Q: An arginine on one of the target's strands meets the binder with both its backbone and its charged side chain. What are the two proteins?

A: The target is an S-protein homolog from Brassicaceae, possibly just one domain. The binder is a 68-residue minibinder with a short strand and three helices. All structures and binding outcomes here are computer predictions, not measurements.

Target: MKRLTIFALIILGLCVGDTFGHKNVLMVVNKLNSRVRVHCHSRNDDFKVQILYPHDPPLLWRFGDTFIVGTKINCEFKYGYEWMHSVSFVAYRTSWSDSNQPTNNATWIVEKLGLFLSYNYRTPEFRYRWV

Starting binder: GKPLEKIRYSREQLDSRADQLLKAAREGESSLISILKKMSPDELEMAAVALFDYQENKKDAAAAAEDQ

Co-folded model of the target and the binder:
């Protein structure tokens, strides 16, 4: 079962590689048992505060290559009583993009340990601990 | 500035697409590839999200079960 899902993701990656993808995607998955406050911005855009509840579908923003506003997206994630747990970090950066890839997806997975990054659906890797 | 688009797929959309793709994968690699080749870029995005969501939810169930 796990291998079928991974296999399907590998196949999807190959198919996406054959089609033009101009989409840049920032995605957030909440795996906490409590809500997480997500606030991101780029140089010219405020993505506005979003509250992502446990089991909500992923929160996703799409932005195109021809309308790139800046070189990075900064985010502040918070959870817990009075938002006591937080981390501020660069969630997407243009330099992460590979011109040979049809799309660029940065998925941040929110867990108790901290934030994991799955770039282009690769195995999530731990990046930041809550402060 | 440029257009920023917030996308929220419903639980039903993601579950239905994941089920379709997983059924195709069980039938074989060529069946899955055939389905994916017919999808638009937007549909491929949703498919990727659906499969990723499925995999992450399965990890949670496995962790709760302590050994699947």
């Amino acid at each position: 079962m796990k291998r079928l899902t991974i296999f399907a993701l590998i196949i999807l990656g190959l198919c996406v590689g054959d089609t033009f993808g101009h989409k840049n995607v920032l995605m957030v998955v909440n795996k906490l048992n409590s809500r997480v406050r997500v606030h991101c911005h780029s140089r010219n855009d405020d993505f506005k505060v979003q509250i992502l509840y446990p089991h909500d579908p992923p929160l996703l923003w799409r932005f195109g290559d021809t309308f790139i506003v800046g070189t990075k997206i900064n985010c502040e994630f918070k959870y817990g009583y009075e938002w006591m747990h937080s981390v501020s970090f660069v969630a997407y950066r243009t330099s992460w993009s590979d011109s040979n890839q049809p799309t660029n997806n940065a998925t941040w997975i929110v867990e108790k340990l901290g934030l994991f990054l799955s770039y282009n659906y690769r195995t999530p890797e731990f990046r930041y601990r809550w402060v | 500035g440029k257009p920023l688009e917030k996308i929220r797929y419903s639980r039903e959309q993601l579950d239905s697409r994941a089920d379709q793709l997983l059924k195709a994968a069980r039938e074989g690699e060529s069946s899955l590839i055939s389905i994916l080749k017919k999808m638009s870029p937007d549909e491929l995005e949703m498919a990727a999200v659906a499969l990723f969501d499925y995999q992450e939810n399965k990890k949670d169930a496995a962790a709760a079960a302590e050994d699947q």

Q: Each round alters the best design so far. Binder Lys6, on the strand, hydrogen-bonds to target Gln50 and lies against Leu59 and Trp61. What would you expect Lys6Gln to do to binding?

A: Probably strengthen it, so it is carried forward. Gln6 keeps the Gln50 bond and Trp61 contact but leaves Leu59. The bond apparently needs no charge, though these contacts hardly explain the gain.

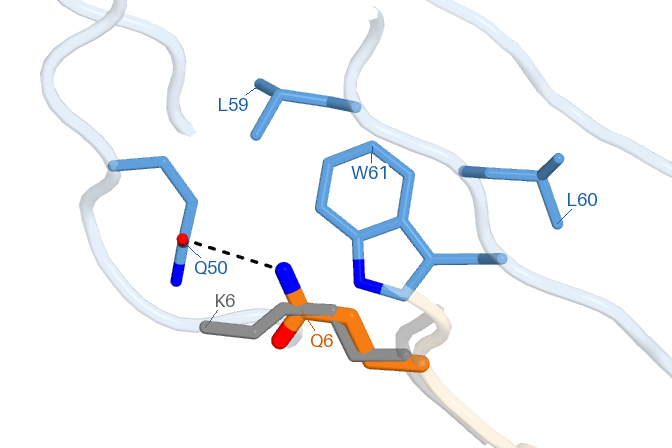
Lys6Gln near target Gln50, Leu59 and Trp61, with the old side chain gray, the new one orange and target residues blue. The close-ups each come from a single predicted structure, whose polar contacts are dashed; the text counts only contacts that most of the models share.

Q: Binder Leu14 touches target Pro57, Leu22 touches target Leu4, and Glu56 touches Ile109 while forming a salt bridge and backbone hydrogen bond with Lys31. Do Leu14His, Leu22Ile and Glu56Phe together damage the interface?

A: Yes, binding likely suffers badly. No reliable bound arrangement emerges, so there are no contacts to interpret, and no single substitution can be blamed.

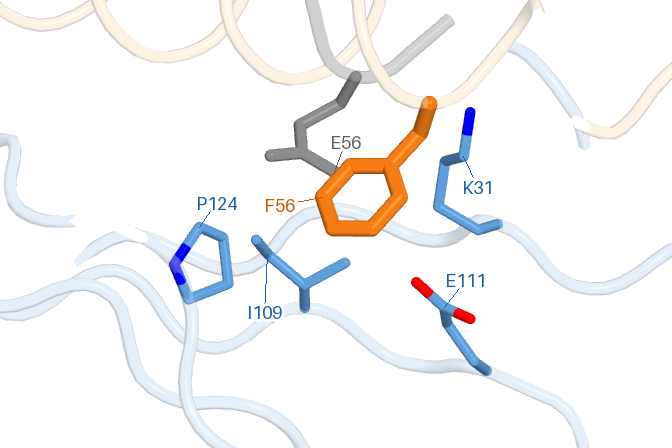
Glu56Phe with target Lys31 and Ile109.

Q: Binder Gln55, on the third helix, rests on target Thr5. Does the Gln55Glu variant hold on more tightly?

A: Seemingly not; its predicted grip stays similar, and it is set aside. Glu55 finds no lasting partner, which suggests the Thr5 contact is worth little.

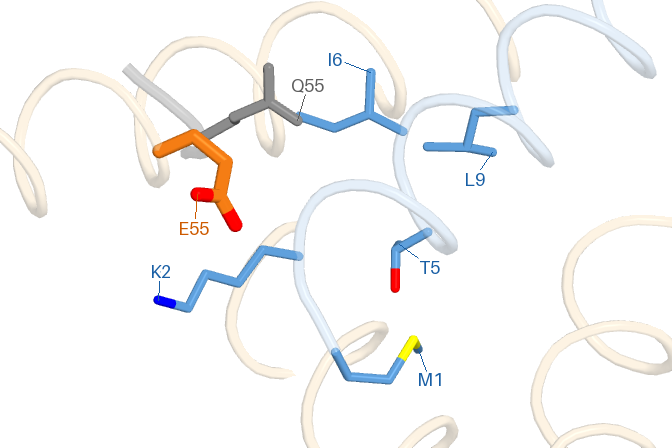
Gln55Glu near target Thr5 and Ile6.

Q: Binder Glu5 pairs backbone to backbone with target Arg62 and also forms a salt bridge with it. What's the outcome of Glu5Gln?

A: No meaningful predicted shift, so Glu5 stays. Gln5 preserves the backbone pairing and trades the salt bridge for a hydrogen bond, so the charge appears dispensable.

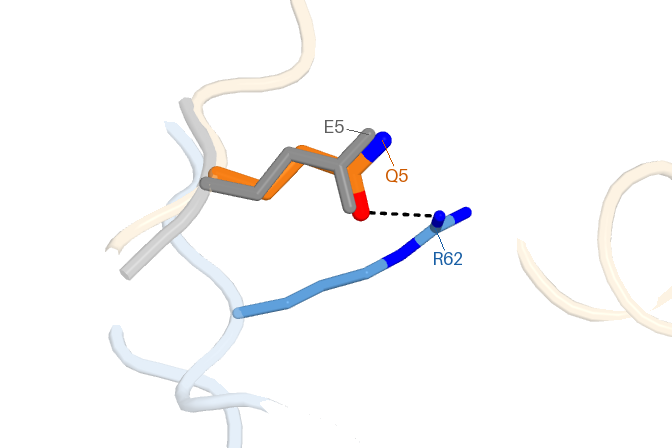
Glu5Gln beside target Arg62.

Q: Binder Phe52 sits against target Met27, Thr107, Ile109, Ser118 and Tyr121. What should Phe52Tyr do to binding?

A: Probably weaken it greatly. Tyr52 loses Met27 and Ile109, and binder Glu56 also comes away from Ile109. The added hydroxyl may fit poorly against these nonpolar residues, displacing the ring.

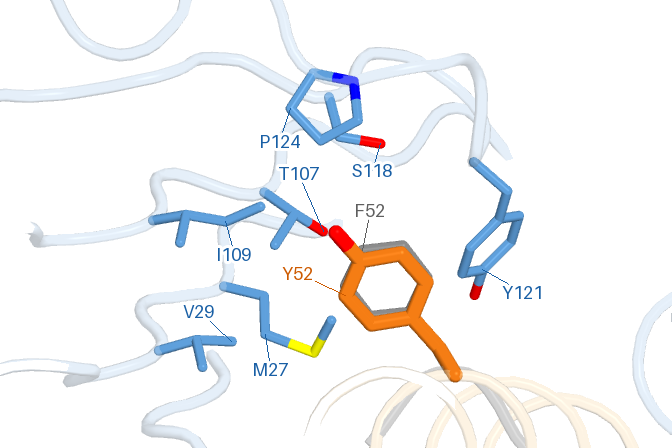
Phe52Tyr among target Met27, Thr107, Ile109, Ser118 and Tyr121.

Q: Binder Arg11, on the first helix, hydrogen-bonds to the backbone of target His55 and Asp56 and touches Pro57. Does Arg11Gln harm the interface?

A: Yes, binding likely suffers. Gln11 only grazes His55 and Pro57, while binder Leu14 and Val49 lose target Pro57 and Pro58, respectively. In this design, the shorter side chain may leave that loop poorly held.

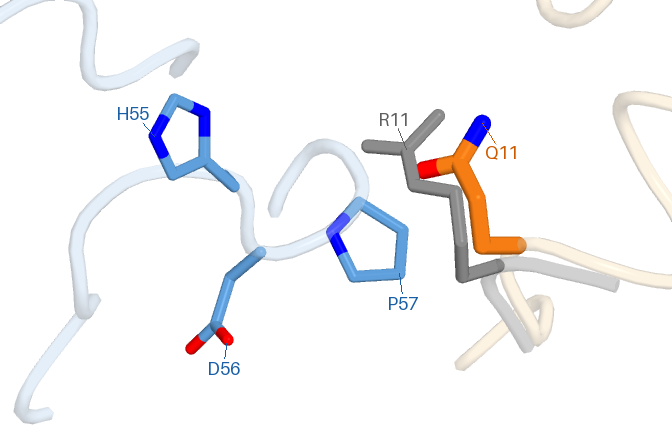
Arg11Gln beside target His55, Asp56 and Pro57.

Q: Binder Glu45 forms a salt bridge with target Arg62, Asp53 brushes Pro58, and Glu56 engages Lys31 and Ile109. Does combining Glu45Ile, Asp53Trp and Glu56Leu tighten the hold?

A: Seemingly yes, by prediction, and all three are carried forward. Ile45 leans on Arg62, Trp53 covers Pro57 and Pro58, and Leu56 keeps Ile109 and the backbone bond to Lys31. Nonpolar packing, such as an aromatic ring on prolines, plausibly outweighs the lost salt bridges, but the credit cannot be divided.

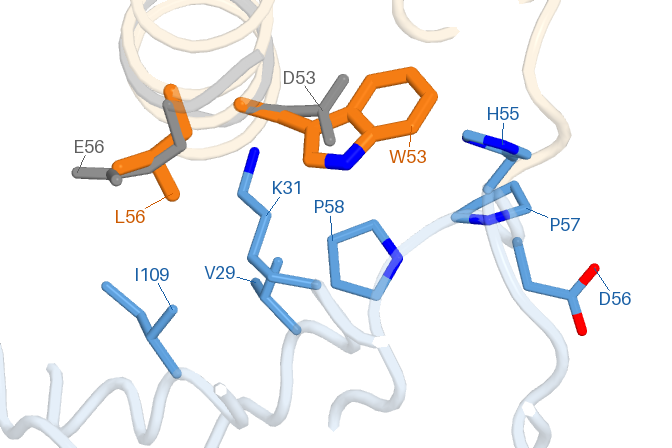
Glu56Leu and Asp53Trp with target Lys31, Ile109, Pro57 and Pro58.

Q: Binder Arg11 bonds to target His55. Along the target's N-terminal helix, binder Leu36 touches Ile11, Leu12 and Cys15, and Leu44 touches Leu12 and Val16. What comes of Arg11Ser, Leu36Gln and Leu44Gly together?

A: No meaningful predicted shift, and none is kept. Ser11 and Gly44 make only glancing contact, but Gln36 retains Leu12 and Cys15 and bonds to the Cys15 backbone. Binder Met39 also reaches target Leu12, perhaps offsetting the losses.

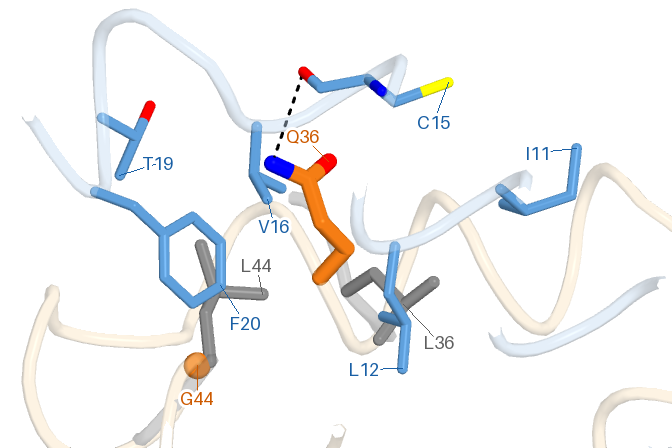
Leu36Gln and Leu44Gly along target Ile11, Leu12, Cys15 and Val16.

Q: Binder Ala48 touches target Leu12 and Tyr121. What would you expect from Ala48Lys?

A: Probably no effect on binding, so alanine remains. Lys48 keeps both contacts and adds Val16. Its hydrocarbon stem seems to fit, but its charge finds no partner.

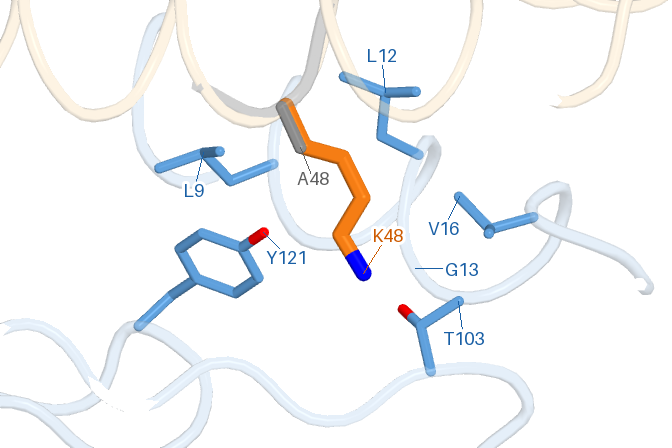
Ala48Lys near target Leu12, Val16 and Tyr121.

Q: Binder Leu22 now rests on target Thr5. Does Leu22Ile alone damage the interface?

A: No, binding likely holds, without a gain worth keeping. Ile22 scarcely reaches Thr5, so that contact seems peripheral. This hints that the other substitutions cause round two's collapse, although the surrounding design differs.

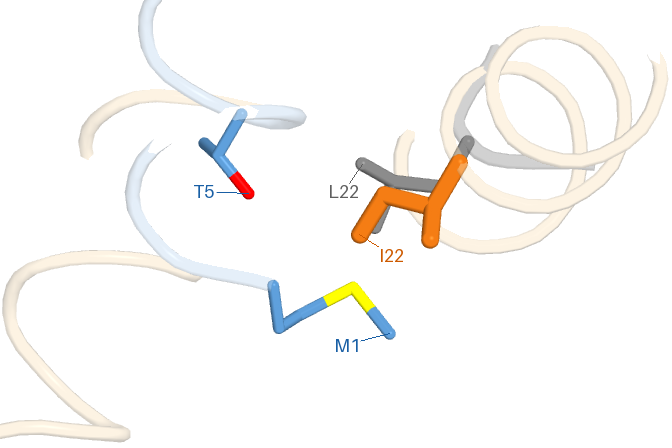
Leu22Ile near target Met1 and Thr5.

Q: Binder Gln55 still touches target Thr5. In the present design, does Gln55Glu give a firmer hold?

A: Seemingly yes; predicted binding improves, and it is carried forward. The binder shifts on the target, and Glu55 lies against Arg3 and forms a salt bridge with it, while binder Glu5 loses its bridge to Arg62. Unlike in round three, the acid has a partner, perhaps because round seven's substitutions allow this arrangement.

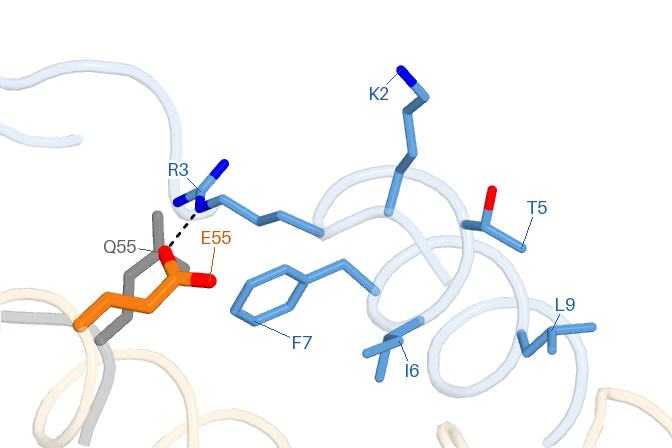
Gln55Glu near target Arg3 and Thr5.

Q: Binder Glu29, on the second helix, touches target Met1. What's the outcome of Glu29Arg?

A: No meaningful predicted shift, so it is dropped. Arg29 merely skims Thr5 and Leu9. Neither side chain forms a salt bridge, which may be why reversing the charge matters so little.

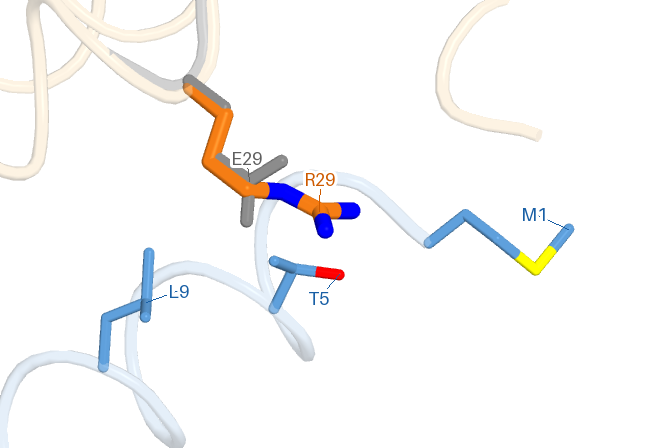
Glu29Arg near target Met1, Thr5 and Leu9.

Q: Binder Phe52 now contacts target Thr107, Ser118 and Tyr121. What should Phe52Ser do to binding?

A: Probably nothing, and Phe52 stays. Ser52 touches Phe7 and Tyr121, while binder Lys2 gains target His22 and binder Pro41 gains Gly17 and Thr19. Given the tyrosine result, this site may tolerate shrinking better than enlargement, though the two are compared in different designs.

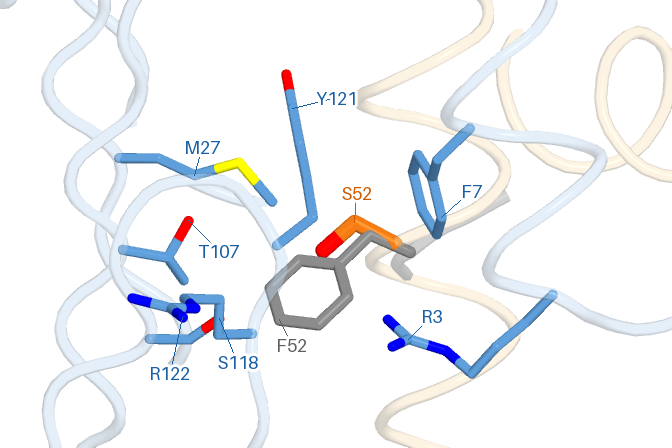
Phe52Ser among target Phe7, Thr107, Ser118 and Tyr121.

Q: Binder Leu56 nestles against target Val29 and Ile109 and has a backbone bond with Lys31. Does Leu56Lys hurt the interface?

A: Yes, binding likely suffers severely. Lys56 instead touches Asn30 and bonds to the backbone of Pro54, and binder Asp60 loses its salt bridge to Lys31. A positive charge probably suits neither the nonpolar patch nor the neighboring target lysine.

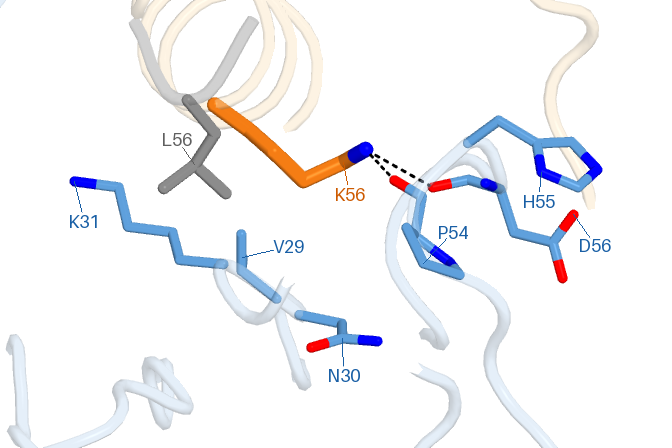
Leu56Lys, with the old binder laid onto the new pose, near target Val29, Asn30, Lys31 and Pro54.

Q: Binder Glu5 pairs with the backbone of target Arg62, Leu32 touches Met1, Ile6 and Leu9, and Leu56 covers Val29 and Ile109. Do Glu5Leu, Leu32Val and Leu56Glu together hold the target more tightly?

A: Seemingly not; the predicted grip loosens. Leu5 keeps the pairing and adds His22, Val32 retains only Met1, and Glu56 exchanges Val29 and Ile109 for a salt bridge with Lys31. Lost nonpolar packing is a plausible cause, but no one substitution is isolated.

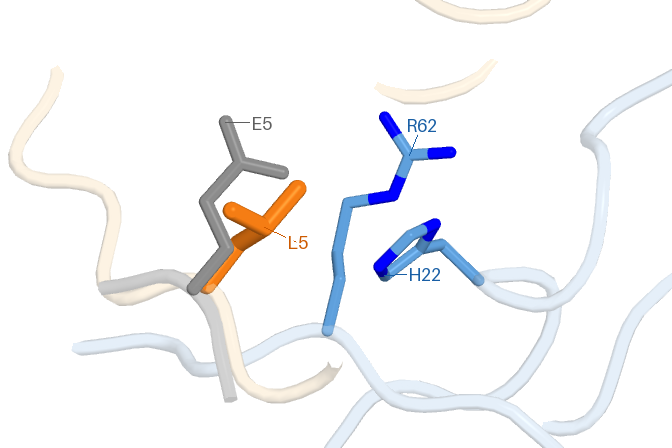
Glu5Leu beside target His22 and Arg62.

Q: Binder Arg11 bonds to the backbone of target His55 and touches Pro57. What's the outcome of Arg11Pro?

A: No meaningful predicted shift, so arginine stays. Pro11 keeps Pro57 but loses the bond. Serine is also tolerated here in round eight's combination, so arginine may matter less once binder Trp53 covers that loop.

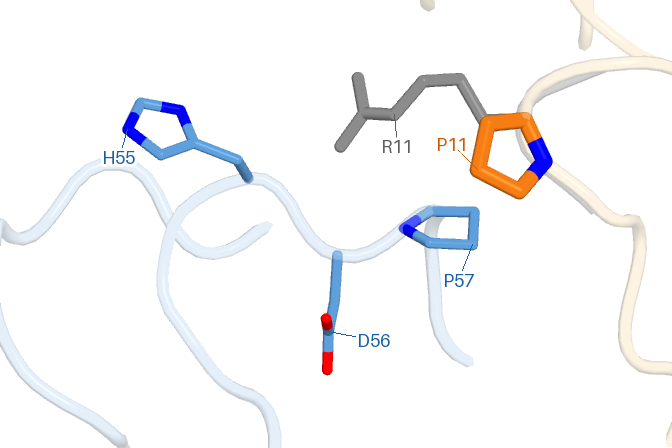
Arg11Pro beside target His55, Asp56 and Pro57.

Q: Which design is best overall?

A: The one from round eleven, carrying Lys6Gln, Glu45Ile, Asp53Trp, Gln55Glu and Glu56Leu. It is predicted to bind far better than the start, with a confidently modelled interface.

Final binder: GKPLEQIRYSREQLDSRADQLLKAAREGESSLISILKKMSPDELIMAAVALFWYELNKKDAAAAAEDQ

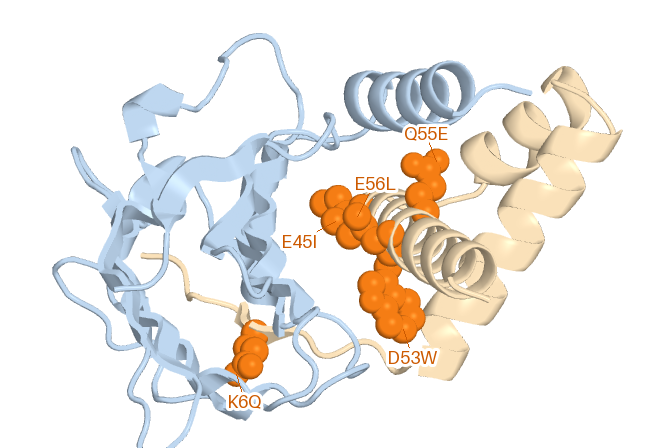
The whole final complex, with the target pale blue, the binder pale orange and side chains that differ from the start as orange spheres.

Q: What does this target want from a binder?

A: The predictions favor a short strand whose positions 5 and 7 pair with the backbones of target Arg62 and Leu60, with glutamine at 6 bonding to Gln50. Binder Leu32, Leu36, Leu44 and Ile45 line the target's nonpolar N-terminal helix, though 36 and 44 tolerate change.

The third helix combines nonpolar packing with paired acids. Leucine at 56 meets target Val29 and Ile109, and tryptophan at 53 covers Pro57 and Pro58; these two help as a set with Ile45. Glutamate at 55 is favored when it reaches target Arg3, and binder Asp42 and Asp60 pair with Arg62 and Lys31.

Binder positions 22, 29 and 48 look permissive. The predictions argue against lysine at 56 and, at least in the earlier design, tyrosine at 52 and glutamine at 11.